Designing an antibody Fv against a Bacillota 4Fe-4S dicluster protein

The target was a 4Fe-4S dicluster domain-containing protein from Bacillota, with this sequence: MEKAKKFVYVSKKLCKGCGICIEFCPKKVFDWDAKGKSAAVRIEDCIGCGLCITYCPDFAIILDPDELPLIKKISGEE

The starting antibody Fv, numbered sequentially along each chain, was: VH: EVQLVESGGGLVQPGGSLRLSCAASGFTISSRYMSWVRQAPGKGLEWVSVINLGGITNYADSVKGRFTISRHNSKNTLYLQMNSLRAEDTAVYYCARQSYFLDVWGQGTTVTVSS VL: DIVMTQSPSFLSASVGDRVTITCRASQGVRDYLLAWYQQKPGKAPKLLIYAASDLQSGVPSRFSGSGSGTEFTLTISSLQPEDFATYYCQQLGLSFRITFGQGTKLEIK

Predicted structure:
Amino acid sequence: MEKAKKFVYVSKKLCKGCGICIEFCPKKVFDWDAKGKSAAVRIEDCIGCGLCITYCPDFAIILDPDELPLIKKISGEE
Amino acid sequence: EVQLVESGGGLVQPGGSLRLSCAASGFTISSRYMSWVRQAPGKGLEWVSVINLGGITNYADSVKGRFTISRHNSKNTLYLQMNSLRAEDTAVYYCARQSYFLDVWGQGTTVTVSS
Amino acid sequence: DIVMTQSPSFLSASVGDRVTITCRASQGVRDYLLAWYQQKPGKAPKLLIYAASDLQSGVPSRFSGSGSGTEFTLTISSLQPEDFATYYCQQLGLSFRITFGQGTKLEIK
């Protein structure tokens, strides 16, 4: 388990608001934002299990800051 | 420099077992998705298995229940335990670093399952 | 799983030709999850194009990718002798499962 990194990023451009990460995160890290998309609101509670990354149908979530440039490039947020 | 080096391939009889290893250097495997991909002689690529940074795994249906992907974080090494081997498992097995795609590949190790 | 079908399965062309390889998905694929690989005989595959159209570092500019939805193409604008290889498309599916196309073997006439 890689909990030493407390980094959670949700791409709002990729996220389509399915709610899977909100429902199934064992530590309730995610909640709805005002536009019906996922927001990482309790990052300090993340245990690094990777359920959210694996099951996001939009591939909108990363837990490794080293992947931030890639997700921003593919989402068009550069 | 990022490198992946597979080992542990060889000749094994049907029903036998074999464990493949993939030594990684230049990055930490526990921070990434890691995959095994195989290629039977003269055939195309077939994805086999993946493990994520938190240890969650997934498998192709053709190997589910027989193969187990794992890693040893302090050795920076990925493994594939292959049990109940069949002739159709004969292939070159590659380990690969995964994001949304497979950006780094090892050279492959050959597994031959034959009587 | 999504089935990826490449066409043609075999292609013979001359140096300098423009070559197009097509990958069709059995259902819609997000373009940022589509990649192309090149595999030369006796070697491991290597990533050529990611996110449908972005060239991996070190890939010559004669390679390009395009497409969306169910149809994607890989184009080589002017074929070179070193481009003799097999090309695979790949998509990333739910739960990080990967599916490859069956491959297109490109031979030089």

All structures and effects described here came from computation, and none was measured by experiment.

The first mutant combined heavy-chain S30D with light-chain L92A, and its predicted effect was strongly negative. Heavy-chain S30 had made no consistent contact, whereas light-chain L92 in CDR-L3 had rested against target F59. The mutant could not be placed reliably on the target. Alanine may have left that aromatic ring poorly covered, but the added charge could also have contributed. The starting design remained the baseline.

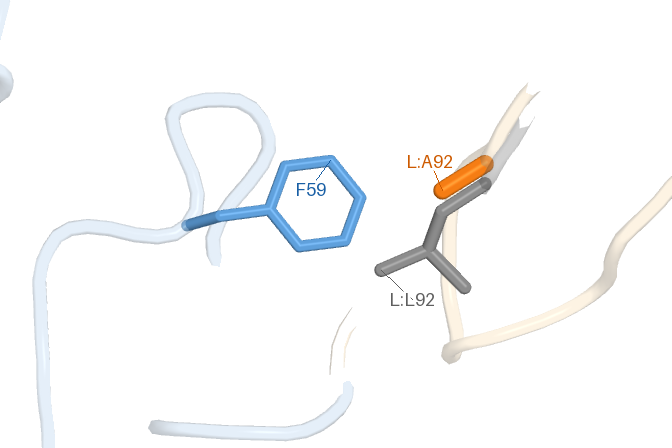
Light-chain L92A near target F59, overlaid on the earlier pose, with the old side chain gray, the new one orange and target residues blue. Throughout, dashed lines are the polar contacts of just the one model drawn; only those that persist from model to model count as bonds in the text.

Light-chain G93K was predicted to stabilize the complex and became the baseline. Lysine, like glycine, only grazed target F59, so the gain may have been indirect. Light-chain L94 now reached target Y55, and heavy-chain L53 met target I53, which light-chain F96 left. Replacing a flexible glycine may have adjusted the shape of CDR-L3.

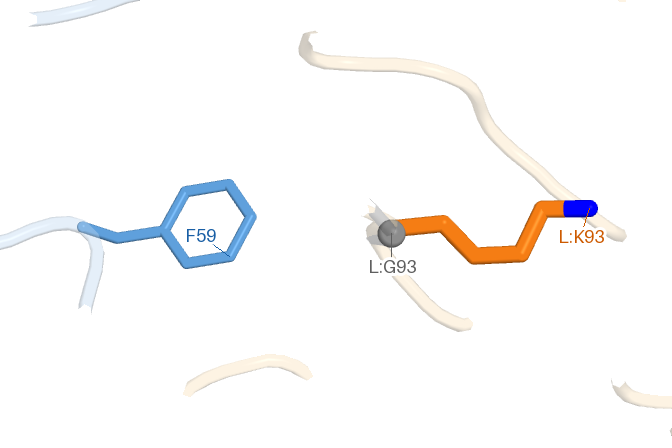
Light-chain G93K beside target F59.

Heavy-chain I56E with light-chain Y32E was predicted to destabilize the complex severely and was discarded. The isoleucine had covered target G50 and L51, while the tyrosine had lain against target L14 and I74 and hydrogen-bonded to the D58 backbone. No dependable binding mode emerged. Both substitutions put a negative charge against largely nonpolar surface, so either could have been responsible.

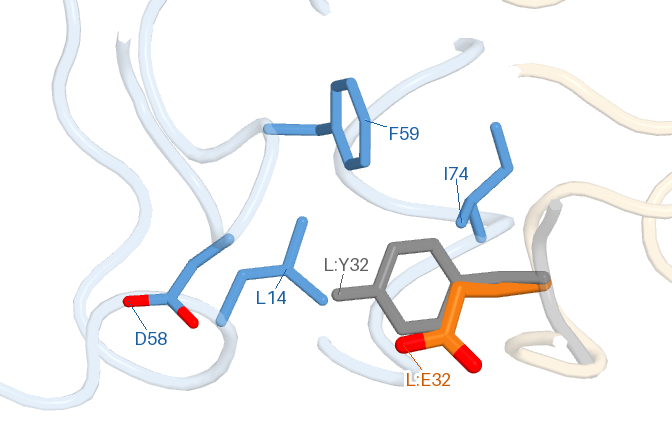
Light-chain Y32E with target L14, D58, F59 and I74.

For light-chain L92I and S95G together, the predicted effect was neutral, and the baseline stood. Isoleucine kept the contact with target F59. Glycine kept the hydrogen bond to target T54, which joined backbone to backbone and needed no side chain. Heavy-chain I56 slipped off target G50 at no evident cost.

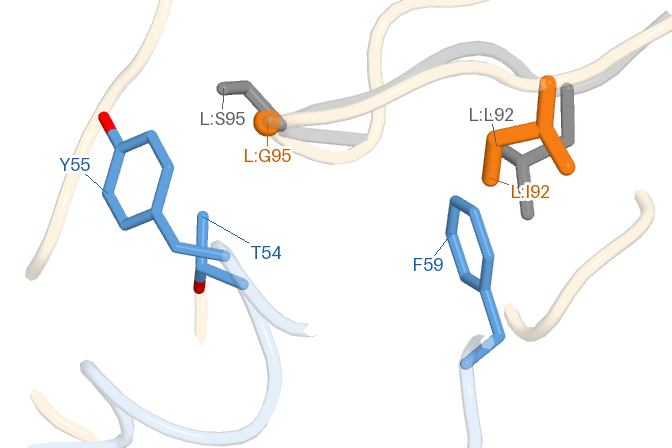
Light-chain S95G and L92I with target T54, Y55 and F59.

Light-chain Y50L had a negative predicted effect and was not kept. This framework tyrosine had lain across target L70 and K73, but leucine only brushed L70. Being hydrophobic was apparently not enough here, since the reach of the ring seemed necessary to span this stretch of helix.

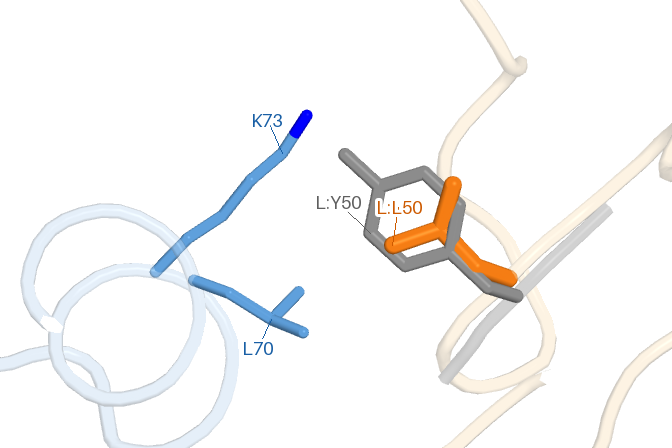
Light-chain Y50L with target L70 and K73.

A mutant carrying light-chain L92E and L94Y was predicted to destabilize the complex greatly, so the baseline was retained. Light-chain L92 had contacted target F59, and light-chain L94 had contacted target Y55 and P57. The mutant had no trustworthy placement. A carboxylate beside F59 would be costly to bury, and tyrosine might have crowded P57, but the two effects could not be separated.

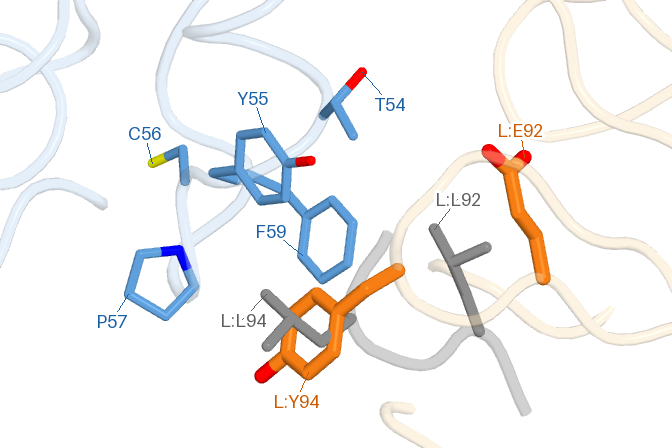
Light-chain L94Y and L92E with target T54, Y55, C56, P57 and F59.

Pairing heavy-chain S31V with light-chain A51W also gave a strongly negative predicted effect, and both were dropped. The serine had only skimmed target D64, while the alanine in CDR-L2 had sat against target I74. The mutant's position on the target was uncertain. Tryptophan may have been too large for an alanine's space, although valine beside an aspartate could have added a penalty.

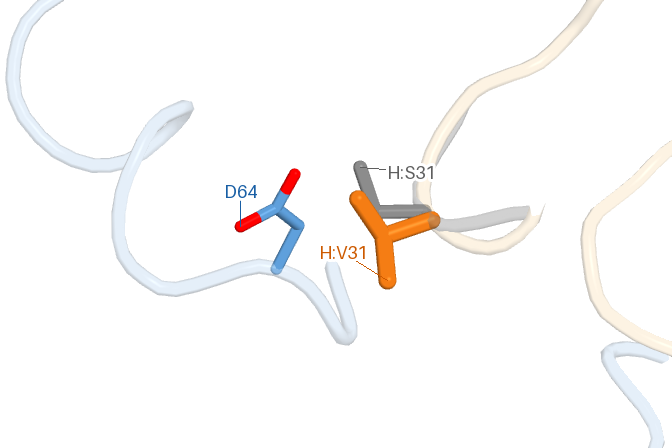
Heavy-chain S31V near target D64, overlaid on the earlier pose.

Light-chain S95D alone was predicted to be highly destabilizing and was rejected. Serine had formed the backbone hydrogen bond with target T54, but with aspartate no credible complex was modelled. Because glycine had been tolerated, losing the serine hydroxyl was an unlikely cause. More probably, a negative charge was unwelcome so close to the target backbone.

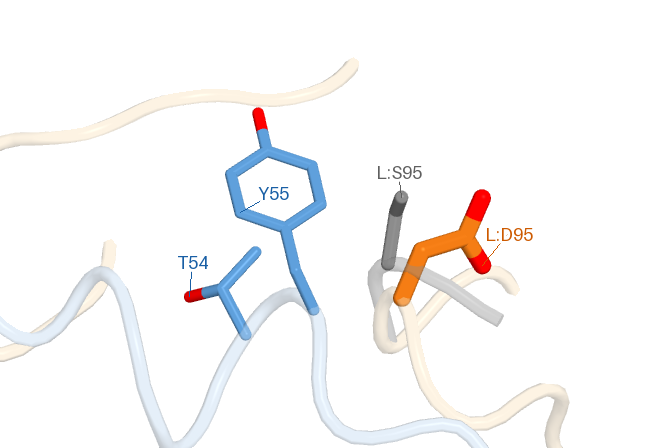
Light-chain S95D near target T54 and Y55, overlaid on the earlier pose.

The predicted effect of heavy-chain S31D plus F101L was sharply negative, leaving the baseline unchanged. Heavy-chain S31 had been at the edge of target D64, and F101 in CDR-H3 had leaned on target L70. This mutant could not be positioned with confidence. Repulsion between the aspartates and loss of the aromatic ring were both plausible causes.

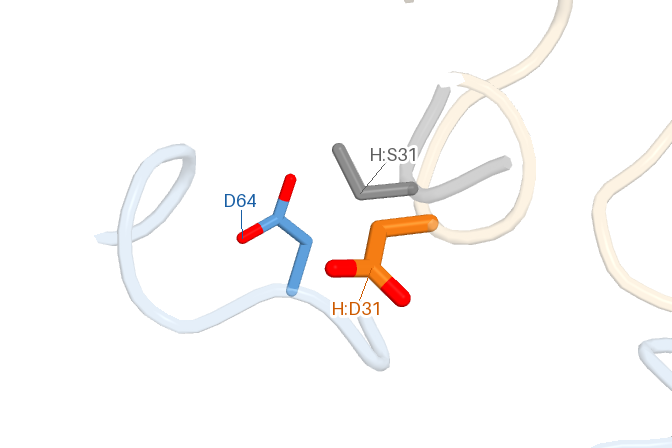
Heavy-chain S31D beside target D64.

Heavy-chain R32K with light-chain F96Y had a positive predicted effect, and both entered the baseline. In CDR-H1, arginine had formed a salt bridge with target E67, whereas lysine paired with D64 and D66. The light-chain tyrosine stayed against target F59 but lost the contact with T54. Lysine may have fitted the acidic patch better, though this mutant alone could not assign the credit.

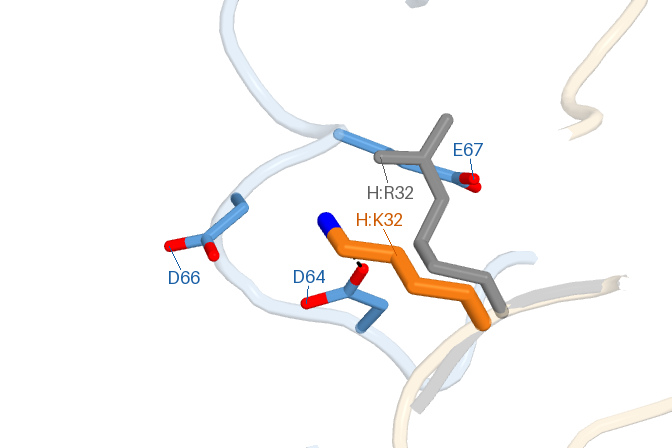
Heavy-chain R32K with target D64, D66 and E67.

Heavy-chain S99A and light-chain D54S left predicted stability about the same and were not adopted. Alanine settled against target E67, which the original serine had only grazed, while light-chain position 54 drew back from target K73. In the heavy chain, Y100 gained target I71 and F101 lost target L70. These small gains and losses may have cancelled.

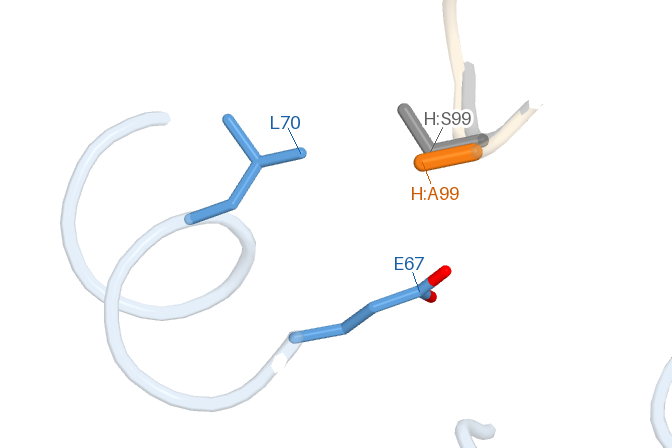
Heavy-chain S99A with target E67 and L70.

Heavy-chain N52Q and I56T, both in CDR-H2, were together predicted to destabilize the complex and were set aside. Asparagine had hydrogen-bonded to target T54 and the G50 backbone, but the longer glutamine kept only the T54 bond. Threonine gave up the isoleucine's contacts with target G50 and L51. Heavy-chain K32 also lost target D66, and heavy-chain L53 lost target I53. The loop seemed to fit less closely, even though light-chain Y96 reached target I53.

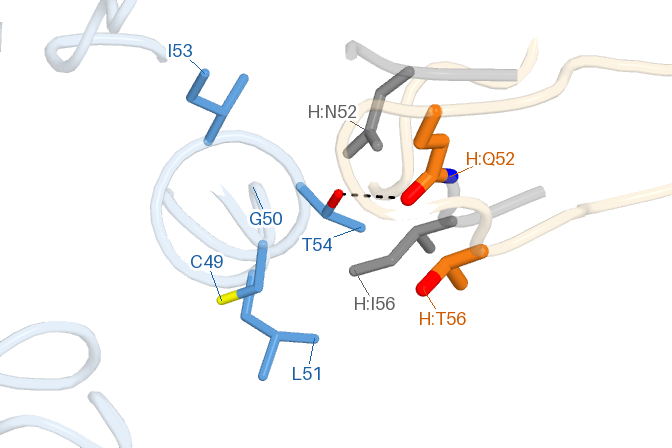
Heavy-chain N52Q and I56T with target C49, G50, L51, I53 and T54.

Heavy-chain L53Q with light-chain D54M was predicted to stabilize the complex, and this mutant became the baseline. Glutamine traded the leucine's packing against target I53 and L63 for glancing contacts. Methionine kept target K73 and extended to I74, as suits a long nonpolar side chain. Light-chain Y50 switched from packing to hydrogen bonding with K73, heavy-chain Y33 bonded to the target I53 backbone, and heavy-chain K32 lost target D66. Methionine offered the more obvious explanation, but it was not tested alone.

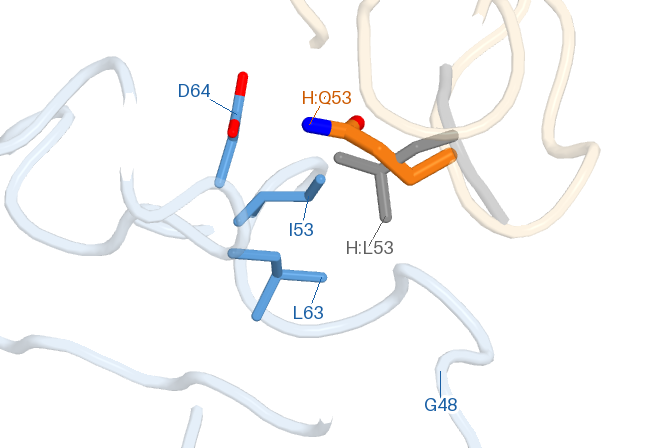
Heavy-chain L53Q with target G48, I53, L63 and D64.

For heavy-chain Q53I and I56W, the predicted effect was strongly negative, and neither was carried forward. The new isoleucine met target G50 and L63, while tryptophan covered target L51, T54 and Y55 and hydrogen-bonded to Y55. Heavy-chain Y33 exchanged its bond to target I53 for bonds to G50 and T54, and heavy-chain N52 lost target I53. These seemingly favorable contacts did not explain the result, though the added bulk may have strained the fit.

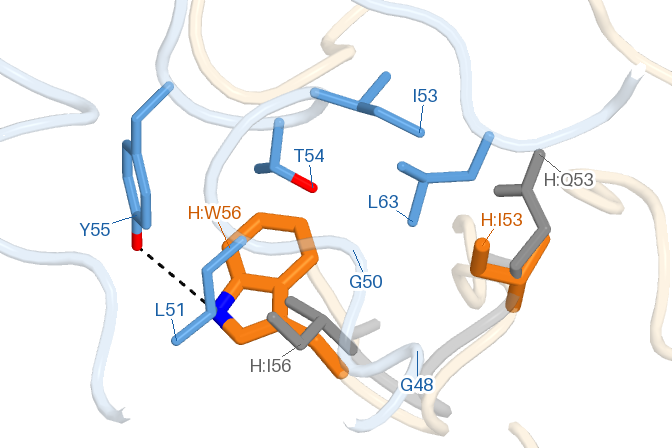
Heavy-chain I56W and Q53I with target G48, G50, L51, I53, T54, Y55 and L63.

The combination of heavy-chain Y33F and light-chain S95H had a positive predicted effect and formed the new baseline. Phenylalanine stayed against target I53 without the tyrosine's hydrogen bond. Histidine gave up the backbone bond to target T54 and instead lay against target Y55, replacing light-chain L94 there. Light-chain Y96 gained target I53 and T54, and heavy-chain N52 gained packing with target G50. Closer packing apparently outweighed the lost hydrogen bonds.

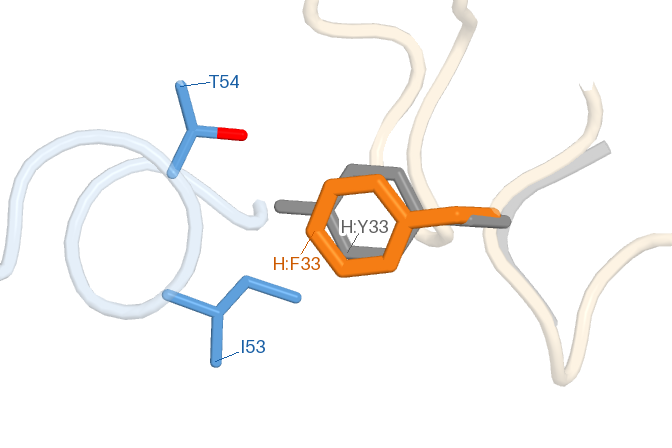
Heavy-chain Y33F with target I53 and T54.

Light-chain Y50R with L92T was predicted to destabilize the complex markedly and was discarded. Arginine kept target L70 but lost the tyrosine's contact with I74 and its hydrogen bond to K73, whose charge may have repelled it. Threonine still touched target F59, though with less nonpolar surface to offer, and heavy-chain F101 lost target L70. The result agreed with the earlier preference for tyrosine, without isolating it.

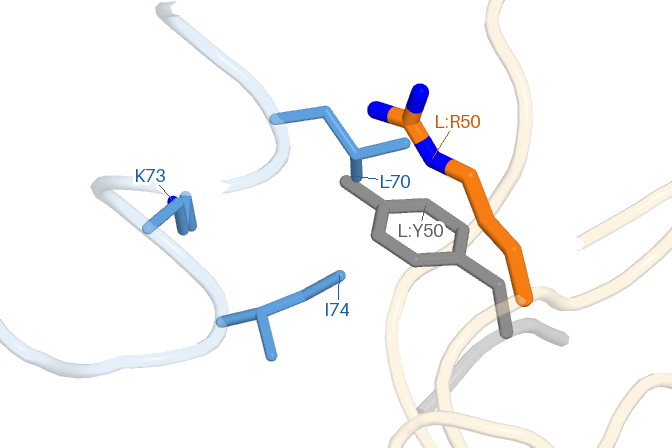
Light-chain Y50R with target L70, K73 and I74.

Light-chain Y96F had a neutral predicted effect, so tyrosine stayed. Both rings contacted target I53, T54 and F59, suggesting that the hydroxyl mattered little. This hinted that heavy-chain R32K had supplied the earlier joint gain, although the surrounding residues had changed since.

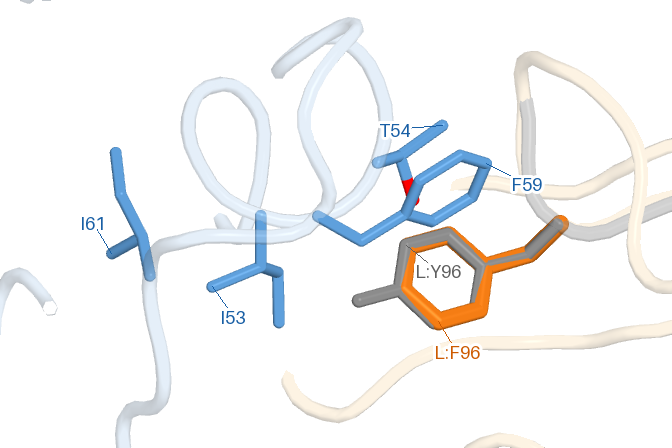
Light-chain Y96F with target I53, T54, F59 and I61.

With heavy-chain S31N and light-chain R30S, predicted stability hardly moved, and the baseline held. Asparagine gained a hydrogen bond to target K5. In CDR-L1, serine lost the arginine's salt bridge with target D58 and its hydrogen bond to the P57 backbone. Either the changes offset each other or these polar contacts contributed little.

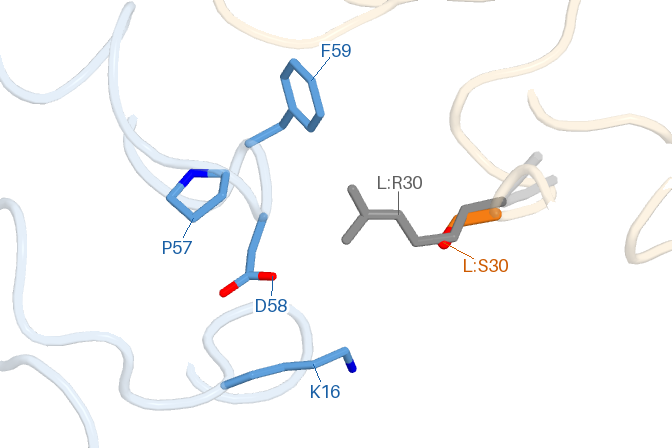
Light-chain R30S with target K16, P57, D58 and F59.

The best design carried heavy-chain R32K, Y33F and L53Q with light-chain D54M, G93K, S95H and F96Y. It had a confidently modelled interface and was predicted to form a far more stable complex than the starting design. Its sequence was: VH: EVQLVESGGGLVQPGGSLRLSCAASGFTISSKFMSWVRQAPGKGLEWVSVINQGGITNYADSVKGRFTISRHNSKNTLYLQMNSLRAEDTAVYYCARQSYFLDVWGQGTTVTVSS VL: DIVMTQSPSFLSASVGDRVTITCRASQGVRDYLLAWYQQKPGKAPKLLIYAASMLQSGVPSRFSGSGSGTEFTLTISSLQPEDFATYYCQQLKLHYRITFGQGTKLEIK

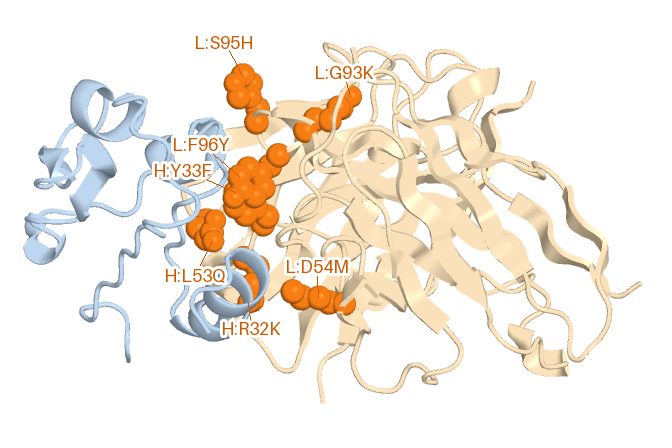
The whole final complex, with the target pale blue, the binder pale orange and side chains that differ from the start as orange spheres.

Overall, the predictions favored nonpolar and aromatic cover for target F59, supplied by light-chain L33, leucine or isoleucine at light-chain 92, an aromatic ring at light-chain 96, and heavy-chain Y100. Along target L70, K73 and I74, they favored light-chain Y50, accompanied by light-chain A51, Y32 and M54 and heavy-chain F101. Target G50 through Y55 was best matched by heavy-chain F33, the short amide of N52 and the moderate bulk of I56, together with light-chain H95. The acidic patch from target D64 to E67 suited a positive charge at heavy-chain 32.

The predictions disfavored aspartate at light-chain 95 and replacement of light-chain Y50. Less certainly, because the substitutions came in pairs, they argued against acidic residues facing nonpolar surface or target D64, small or polar residues at light-chain 92, and tryptophan at light-chain 51 or heavy-chain 56.